# Fitting a helical minibinder to a DUF4375 protein

The starting design is an 83-residue minibinder that lays its third and fourth helices across the strands and loops of its target, a DUF4375 domain-containing protein from Nitrosomonas. Every structure and binding outcome here is computed from a modelled interface, not measured.

Target sequence: MDKKTLCSDWEFSEPSWTPHASNCGDSLIAFIAMSNTAQFFCGITQSAIADCFGTTDLPESAMDAYKAYAPRIHAVAVELIKKGDVHGSGYYLITSELARHYFL

Starting design: SNIGGVSLEPGMTADEIMDRIIEADEEIRTHPRMRRAFRRLLRDVTERGARFRGLPDASQVLRENLALLLQFAKRFARRFRRQ

This is the structural model for those sequences.
């Protein structure tokens, strides 16, 4: 990860529900993090949201939780990007394990 | 759910899918510099994902992220205009 090409200002796309994302083993809420000219696929799994925010499995409930906790979710995604901690799916992915570490 | 009426046929290539995403956004498709920049971004981001997954091209990554990419097109266009 080239940290010199990143600025302190981050922008984030609107989230999108991605059911049964390949190689993630779960459905996820996907979003794009942006810094300068760089863009990164990010996501938080359905399981991570349920474990940490107590939501139902319905996409609407998970999306509402995302909106309520977006600043915290975005901060974790930025940390993963800065560390170069890309998941095997190609996402900078907040799994249940990572979520328990950062949110609980 | 439906995403702006865009649907993809099973046999479409990654390039064809990118064209459909670009064509769905009037501002991007009508501005050559913006279109080229957005296509490059789509390719760069999705090919990274495909490589990590061992996929032959980005078509699957594009398909599973169609909703996200259509919404992102709007944000990209706004950012491009502000430069």
């Amino acid at each position: 990860m080239d940290k010199k090409t990143l600025c302190s200002d981050w922008e984030f796309s609107e989230p999108s529900w991605t059911p049964h994302a390949s190689n993630c083993g779960d459905s996820l809420i996907a979003f794009i993090a942006m810094s300068n000219t760089a863009q990164f696929f990010c996501g938080i799994t359905q399981s991570a949201i349920a474990d940490c925010f107590g939501t139902t499995d319905l996409p609407e409930s998970a999306m509402d939780a995302y909106k309520a906790y977006a600043p915290r979710i975005h901060a974790v995604a930025v940390e993963l990007i800065k560390k170069g901690d890309v998941h095997g799916s190609g996402y900078y992915l907040i799994t249940s394990e990572l979520a328990r570490h950062y949110f609980l | 759910s439906n995403i702006g009426g865009v649907s993809l046929e099973p046999g479409m290539t990654a390039d064809e899918i990118m064209d459909r995403i670009i064509e769905a956004d009037e501002e991007i498709r009508t501005h050559p510099r913006m279109r080229r920049a957005f296509r490059r971004l789509l390719r760069d981001v999705t090919e990274r994902g495909a490589r990590f997954r061992g996929l032959p091209d980005a078509s699957q990554v594009l398909r599973e992220n169609l909703a996200l990419l259509l919404q992102f097109a709007k944000r990209f266009a706004r950012r491009f205009r502000r430069q």

Both helices meet the target's F41. Helix 3 also reaches the target's Q39 and the loop around S89, while helix 4 runs from S22 and Y91 past I32 and M34 to the acidic E11 and E14. Each trial edits the best binder so far, called the template, and is compared with it.

## Around the target's S22, Y91 and I32

The binder's R53 hydrogen-bonds to the target's S22 and the backbone of S89, and rests against N23 and S89. Is binding preserved with R to Y at position 53? No, it is predicted to be reduced. The variant has no reliable placement on the target, though a rigid ring may be unable to reproduce arginine's hydrogen bonds.

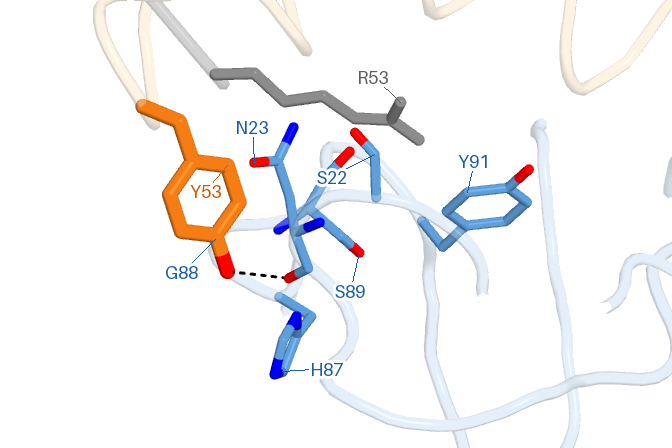
R to Y at position 53, with the old side chain gray, the new one orange and target residues, including S22, N23 and S89, blue. In every panel, a dashed line is a polar contact in that particular model; only those that persist from model to model count as bonds in the text.

The binder's L68 nestles among the target's S16, A30, F31, I32 and F41. Does L to S at position 68 help or hurt? It hurts predicted binding. The new contacts are uncertain, but a polar hydroxyl plausibly suits this mostly greasy patch poorly.

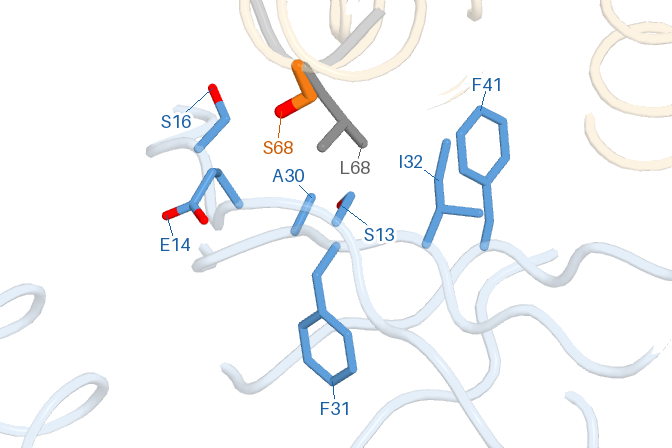
L to S at position 68, laid onto the template's pose near target S16, A30, F31, I32 and F41.

The binder's N65 touches the target's F41 and hydrogen-bonds to Y91. Which way does binding move with N to G at position 65? Downward, in the prediction. No dependable pose emerges. Glycine has no side chain to make either contact and may also loosen the helix.

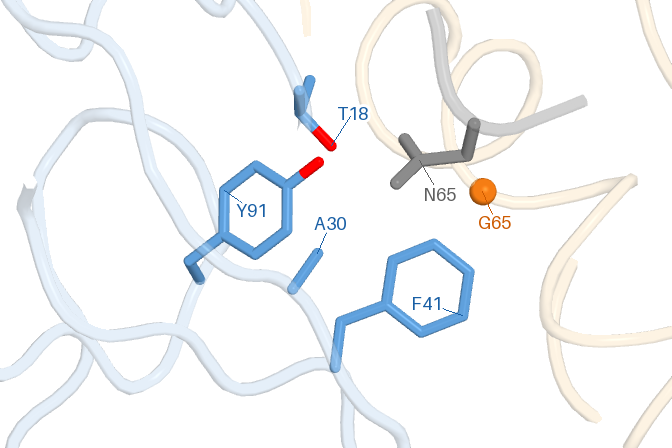
N to G at position 65, near target F41 and Y91.

The binder's E64 hydrogen-bonds to both the side chain and backbone of the target's S22. Does E to L at position 64 cost us anything? Yes, some predicted binding is lost. The pose is in doubt, perhaps because leucine's side chain cannot form those bonds.

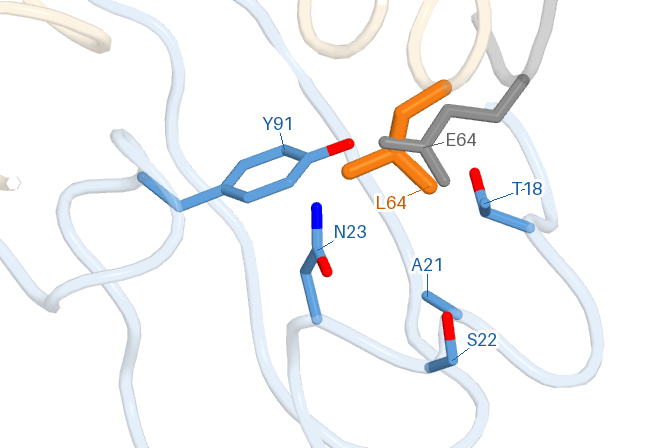
E to L at position 64, near target A21, S22 and Y91.

The binder's R53 bridges the target's S22 and S89, and its F72 leans on the target's I32 and M34. Can R to K at position 53, with F to R at position 72, out-bind the template? No, it is predicted to fall short. Its placement is unresolved. Lysine's shorter reach or the new charge beside nonpolar residues could be responsible.

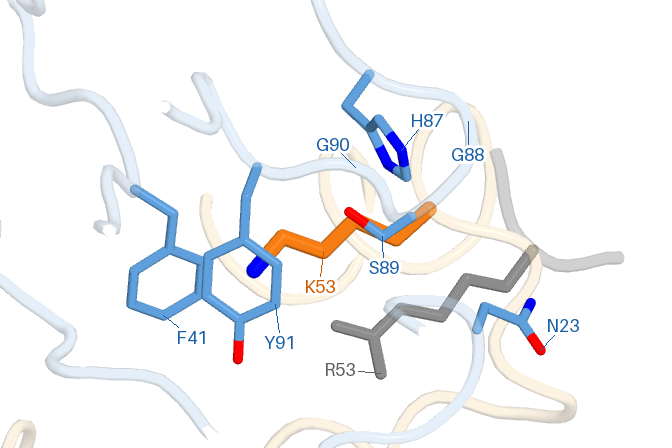
R to K at position 53, laid onto the template's pose near target N23, S89 and G90.

Back at the binder's N65, which meets the target's F41 and Y91, is binding preserved with N to H at position 65? No, modelled binding drops, and no trustworthy pose appears. Since both glycine and the bulkier histidine fare worse, asparagine's size and hydrogen-bond geometry seem to matter. The starting design remains the template.

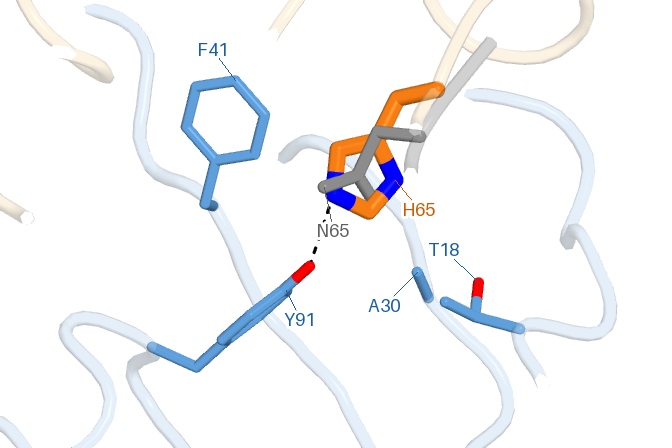
N to H at position 65, near target T18, A30, F41 and Y91.

## Helix 3 and the target strand from Q39 to F41

The binder's V45 sits against the target's Q39 and F41. Does V to L at position 45 help or hurt? It helps predicted binding greatly, and the variant becomes the template.

L45 keeps both contacts and adds the target's I32 and F40, suggesting that the longer side chain fills space valine cannot reach. Binder R48 now meets target F40, and binder E64 hydrogen-bonds to target Y91. Meanwhile, binder T46 leaves target F41, and binder R53 loses its contact with target N23 and its bond to the S89 backbone.

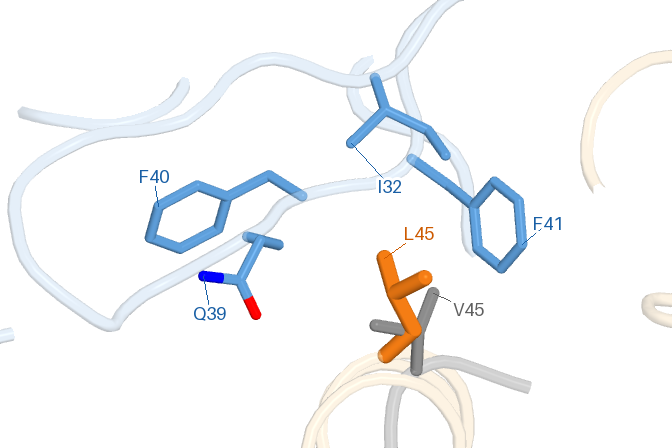
V to L at position 45, near target I32, Q39, F40 and F41.

The binder's G49 only grazes the target's G90. In which direction does G to A at position 49 move binding? Upward: predicted binding improves, and the edit is carried forward.

A49 reaches the target's F41, so its methyl group probably fills a small gap, and it may steady the helix too. Binder T46 regains target F41, binder R53 settles against target S89, and binder R48 trades target F40 for a hydrogen bond to the Q39 backbone. The binder's Q60 and E64 lose contacts with the target's S22 and A21, respectively.

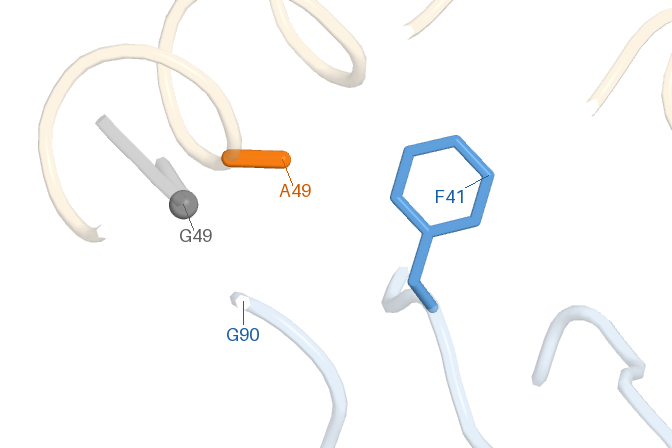
G to A at position 49, near target F41 and G90.

The binder's L41 lies against the target's Q39. Does L to A at position 41 cost us anything? Yes, the predicted loss is large. The variant cannot be placed with confidence, but alanine may simply be too short to support this end of the interface.

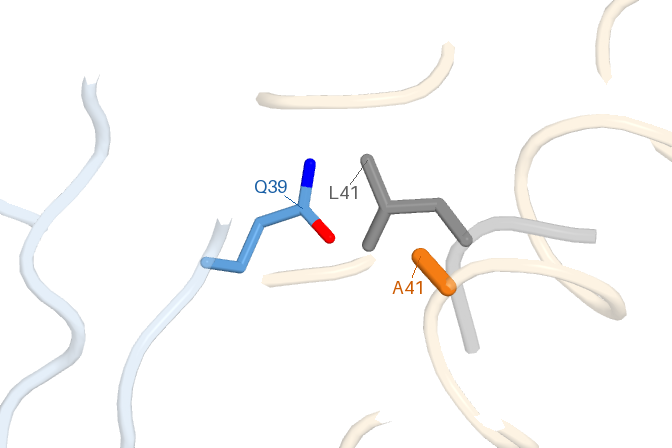
L to A at position 41, near target Q39.

Besides touching the binder's L41, the target's Q39 takes a backbone hydrogen bond from the binder's R48. Can L to I at position 41, with R to A at position 48, out-bind the template? No, it falls far short in the prediction, with no convincing pose. Isoleucine's different branching, the removal of arginine's hydrogen bond, or both could explain the drop.

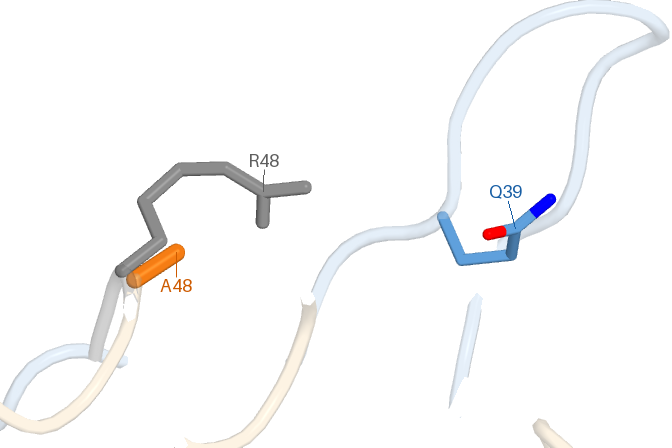
R to A at position 48, laid onto the template's pose near target Q39.

## The target's loops at E11 to E14 and V86

The binder's Q71 skims the target's E14, P15 and S16, while its R79 touches the target's E11 and forms a salt bridge with it. Is binding preserved with Q to E at position 71 and R to I at position 79? No, it is predicted to weaken.

E71 meets target E14, I79 touches target E11 and M34, and binder R75 gains a salt bridge to E11. Adding a negative charge and removing a positive one likely suits this acidic loop poorly, though neither edit is tested alone.

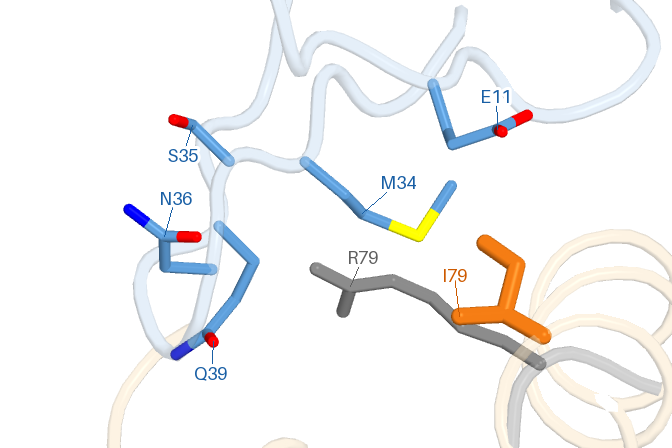
R to I at position 79, near target E11, M34 and N36.

The binder's F52 rests on the target's V86. Its R75 touches the target's F12 and M34, hydrogen-bonds to the F12 backbone and forms a salt bridge with E14. Do F to Q at position 52 and R to L at position 75 together help or hurt? They help predicted binding, and both enter the template.

Q52 still touches V86, while L75 lies against the target's E11, F12, S13 and M34. Binder Q71 gains target E14, and binder R79 gains target M34 and a hydrogen bond to N36. The binder's L45, E64 and F72 lose contacts with the target's I32, S22 and M34, respectively. Leucine's nonpolar fit may outweigh the lost salt bridge, but the credit belongs to the pair.

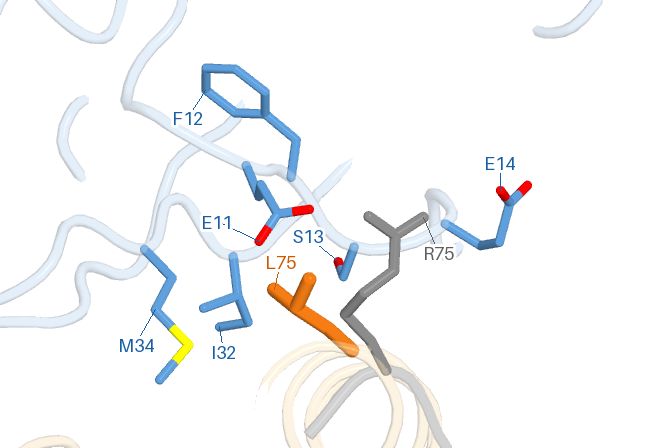
R to L at position 75, near target E11, F12, S13, E14 and M34.

## Along helix 4

The binder's L68 still contacts the target's S16, A30, F31, I32 and F41. Which way does binding shift with L to A at position 68? Neither way appreciably, in the prediction, so the template keeps leucine.

A68 hydrogen-bonds through its backbone to target S16. The binder's L45, R53 and N65 gain contacts with the target's I32, S89 and Y91, respectively, which may compensate. The contrast with serine could reflect either polarity or the changed template.

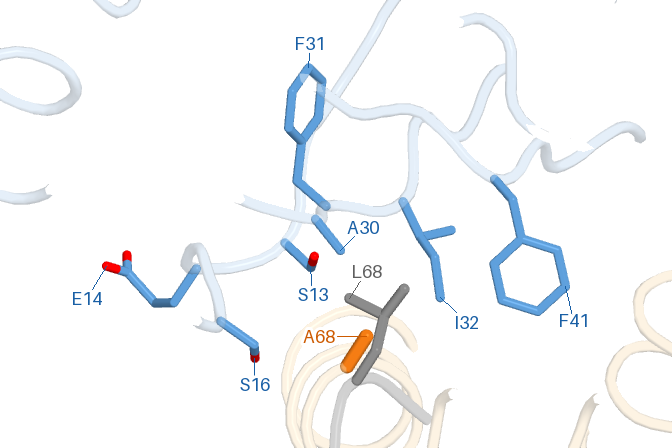
L to A at position 68, near target S16, A30, F31, I32 and F41.

The binder's R78 only brushes the target's E11 and F12. Does R to K at position 78 cost us anything? No, predicted binding holds, and the template stays as it is. K78 grazes E11, and binder F72 regains target M34. Keeping the charge at such a marginal contact probably changes little.

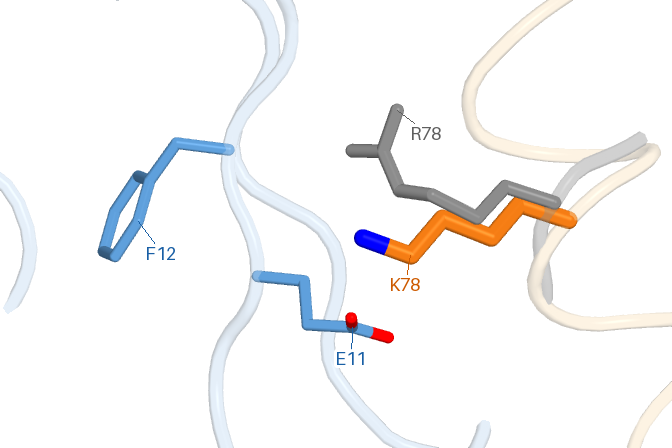
R to K at position 78, near target E11 and F12.

The binder's R82 forms a salt bridge with the target's E11. Can R to V at position 82 out-bind the template? No, the two are predicted to tie, and arginine stays. V82 makes no lasting target contact, and binder R79 loses its hydrogen bond to the backbone of target S35. The R82 bridge may be dispensable because R79 also pairs with E11.

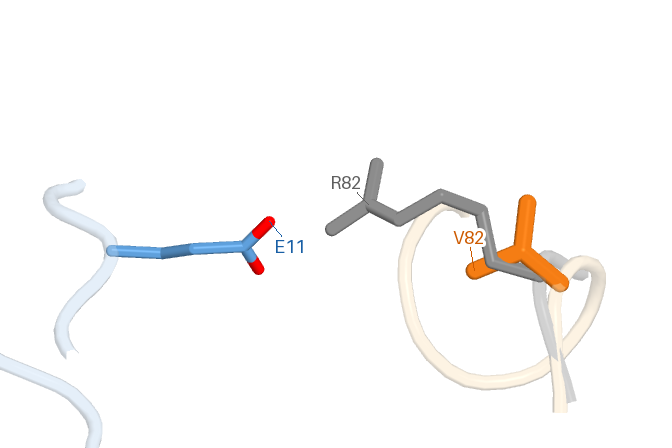
R to V at position 82, near target E11.

The binder's V61 touches the target's F41. Is binding preserved with V to S at position 61? Yes, modelled binding is essentially preserved, and the template is unchanged. S61 hardly reaches F41, which suggests that the other binder residues around that ring cover it well enough.

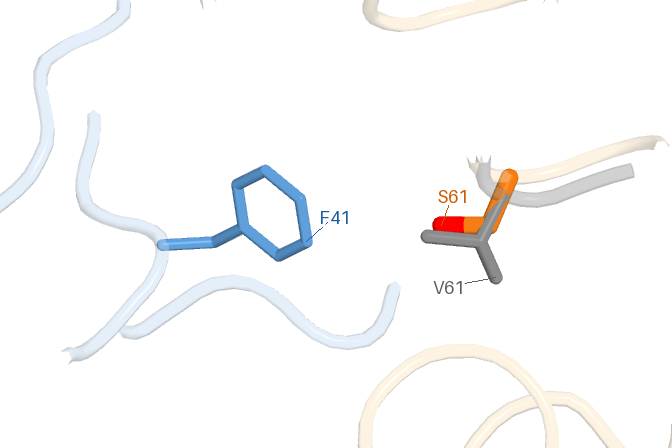
V to S at position 61, near target F41.

The binder's F76 makes only glancing contact with the target's M34. Does F to P at position 76 help or hurt? It hurts predicted binding badly.

P76 has no stable target contact. Although binder L45 regains target I32, binder R79 loses its salt bridge to target E11 and its hydrogen bond to N36. Proline lacks the backbone hydrogen a helix relies on, so it probably distorts the turn that positions R79.

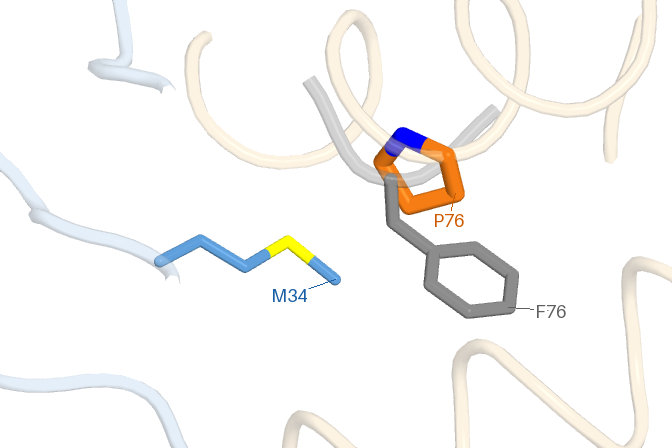
F to P at position 76, near target M34.

## The whole interface

The best design carries V to L at position 45, G to A at position 49, F to Q at position 52 and R to L at position 75. It is predicted to bind far better than the start, with a confidently modelled interface.

Final design: SNIGGVSLEPGMTADEIMDRIIEADEEIRTHPRMRRAFRRLLRDLTERAARQRGLPDASQVLRENLALLLQFAKLFARRFRRQ

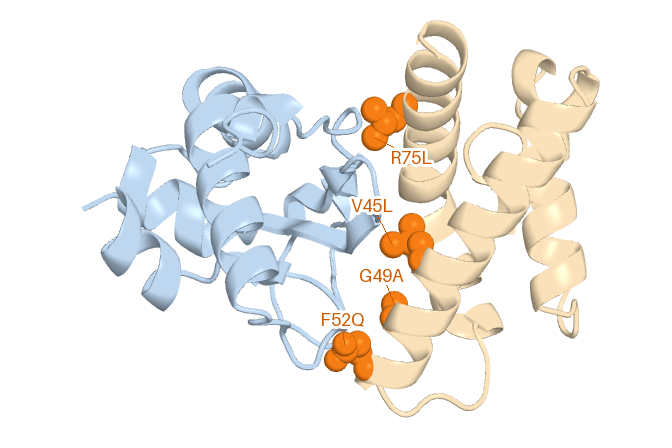
The final complex, with the target pale blue, the binder pale orange and the side chains that differ from the start as orange spheres.

The predictions favor close nonpolar coverage of the target's strand from Q39 to F41. On the binder's helix 3, that means leucine at 45, alanine at 49 and leucine kept at 41. They also favor keeping the binder's polar R53, E64 and N65 near the target's S22, S89 and Y91, although these are tested only in the starting design.

On helix 4, the favored arrangement has nonpolar side chains at 68, 72 and 75, followed by an arginine at 79 that pairs with the target's E11. Alanine suffices at 68 in the final template, and the evidence for binder positions 48, 52, 71, 72, 75 and 79 comes from paired edits. Positions 61, 78 and 82 tolerate the edits tried.

The predictions argue against shortening the binder's L41, replacing its N65, making it more negative beside the target's acidic loop, or putting proline inside helix 4, even where the old side chain scarcely meets the target.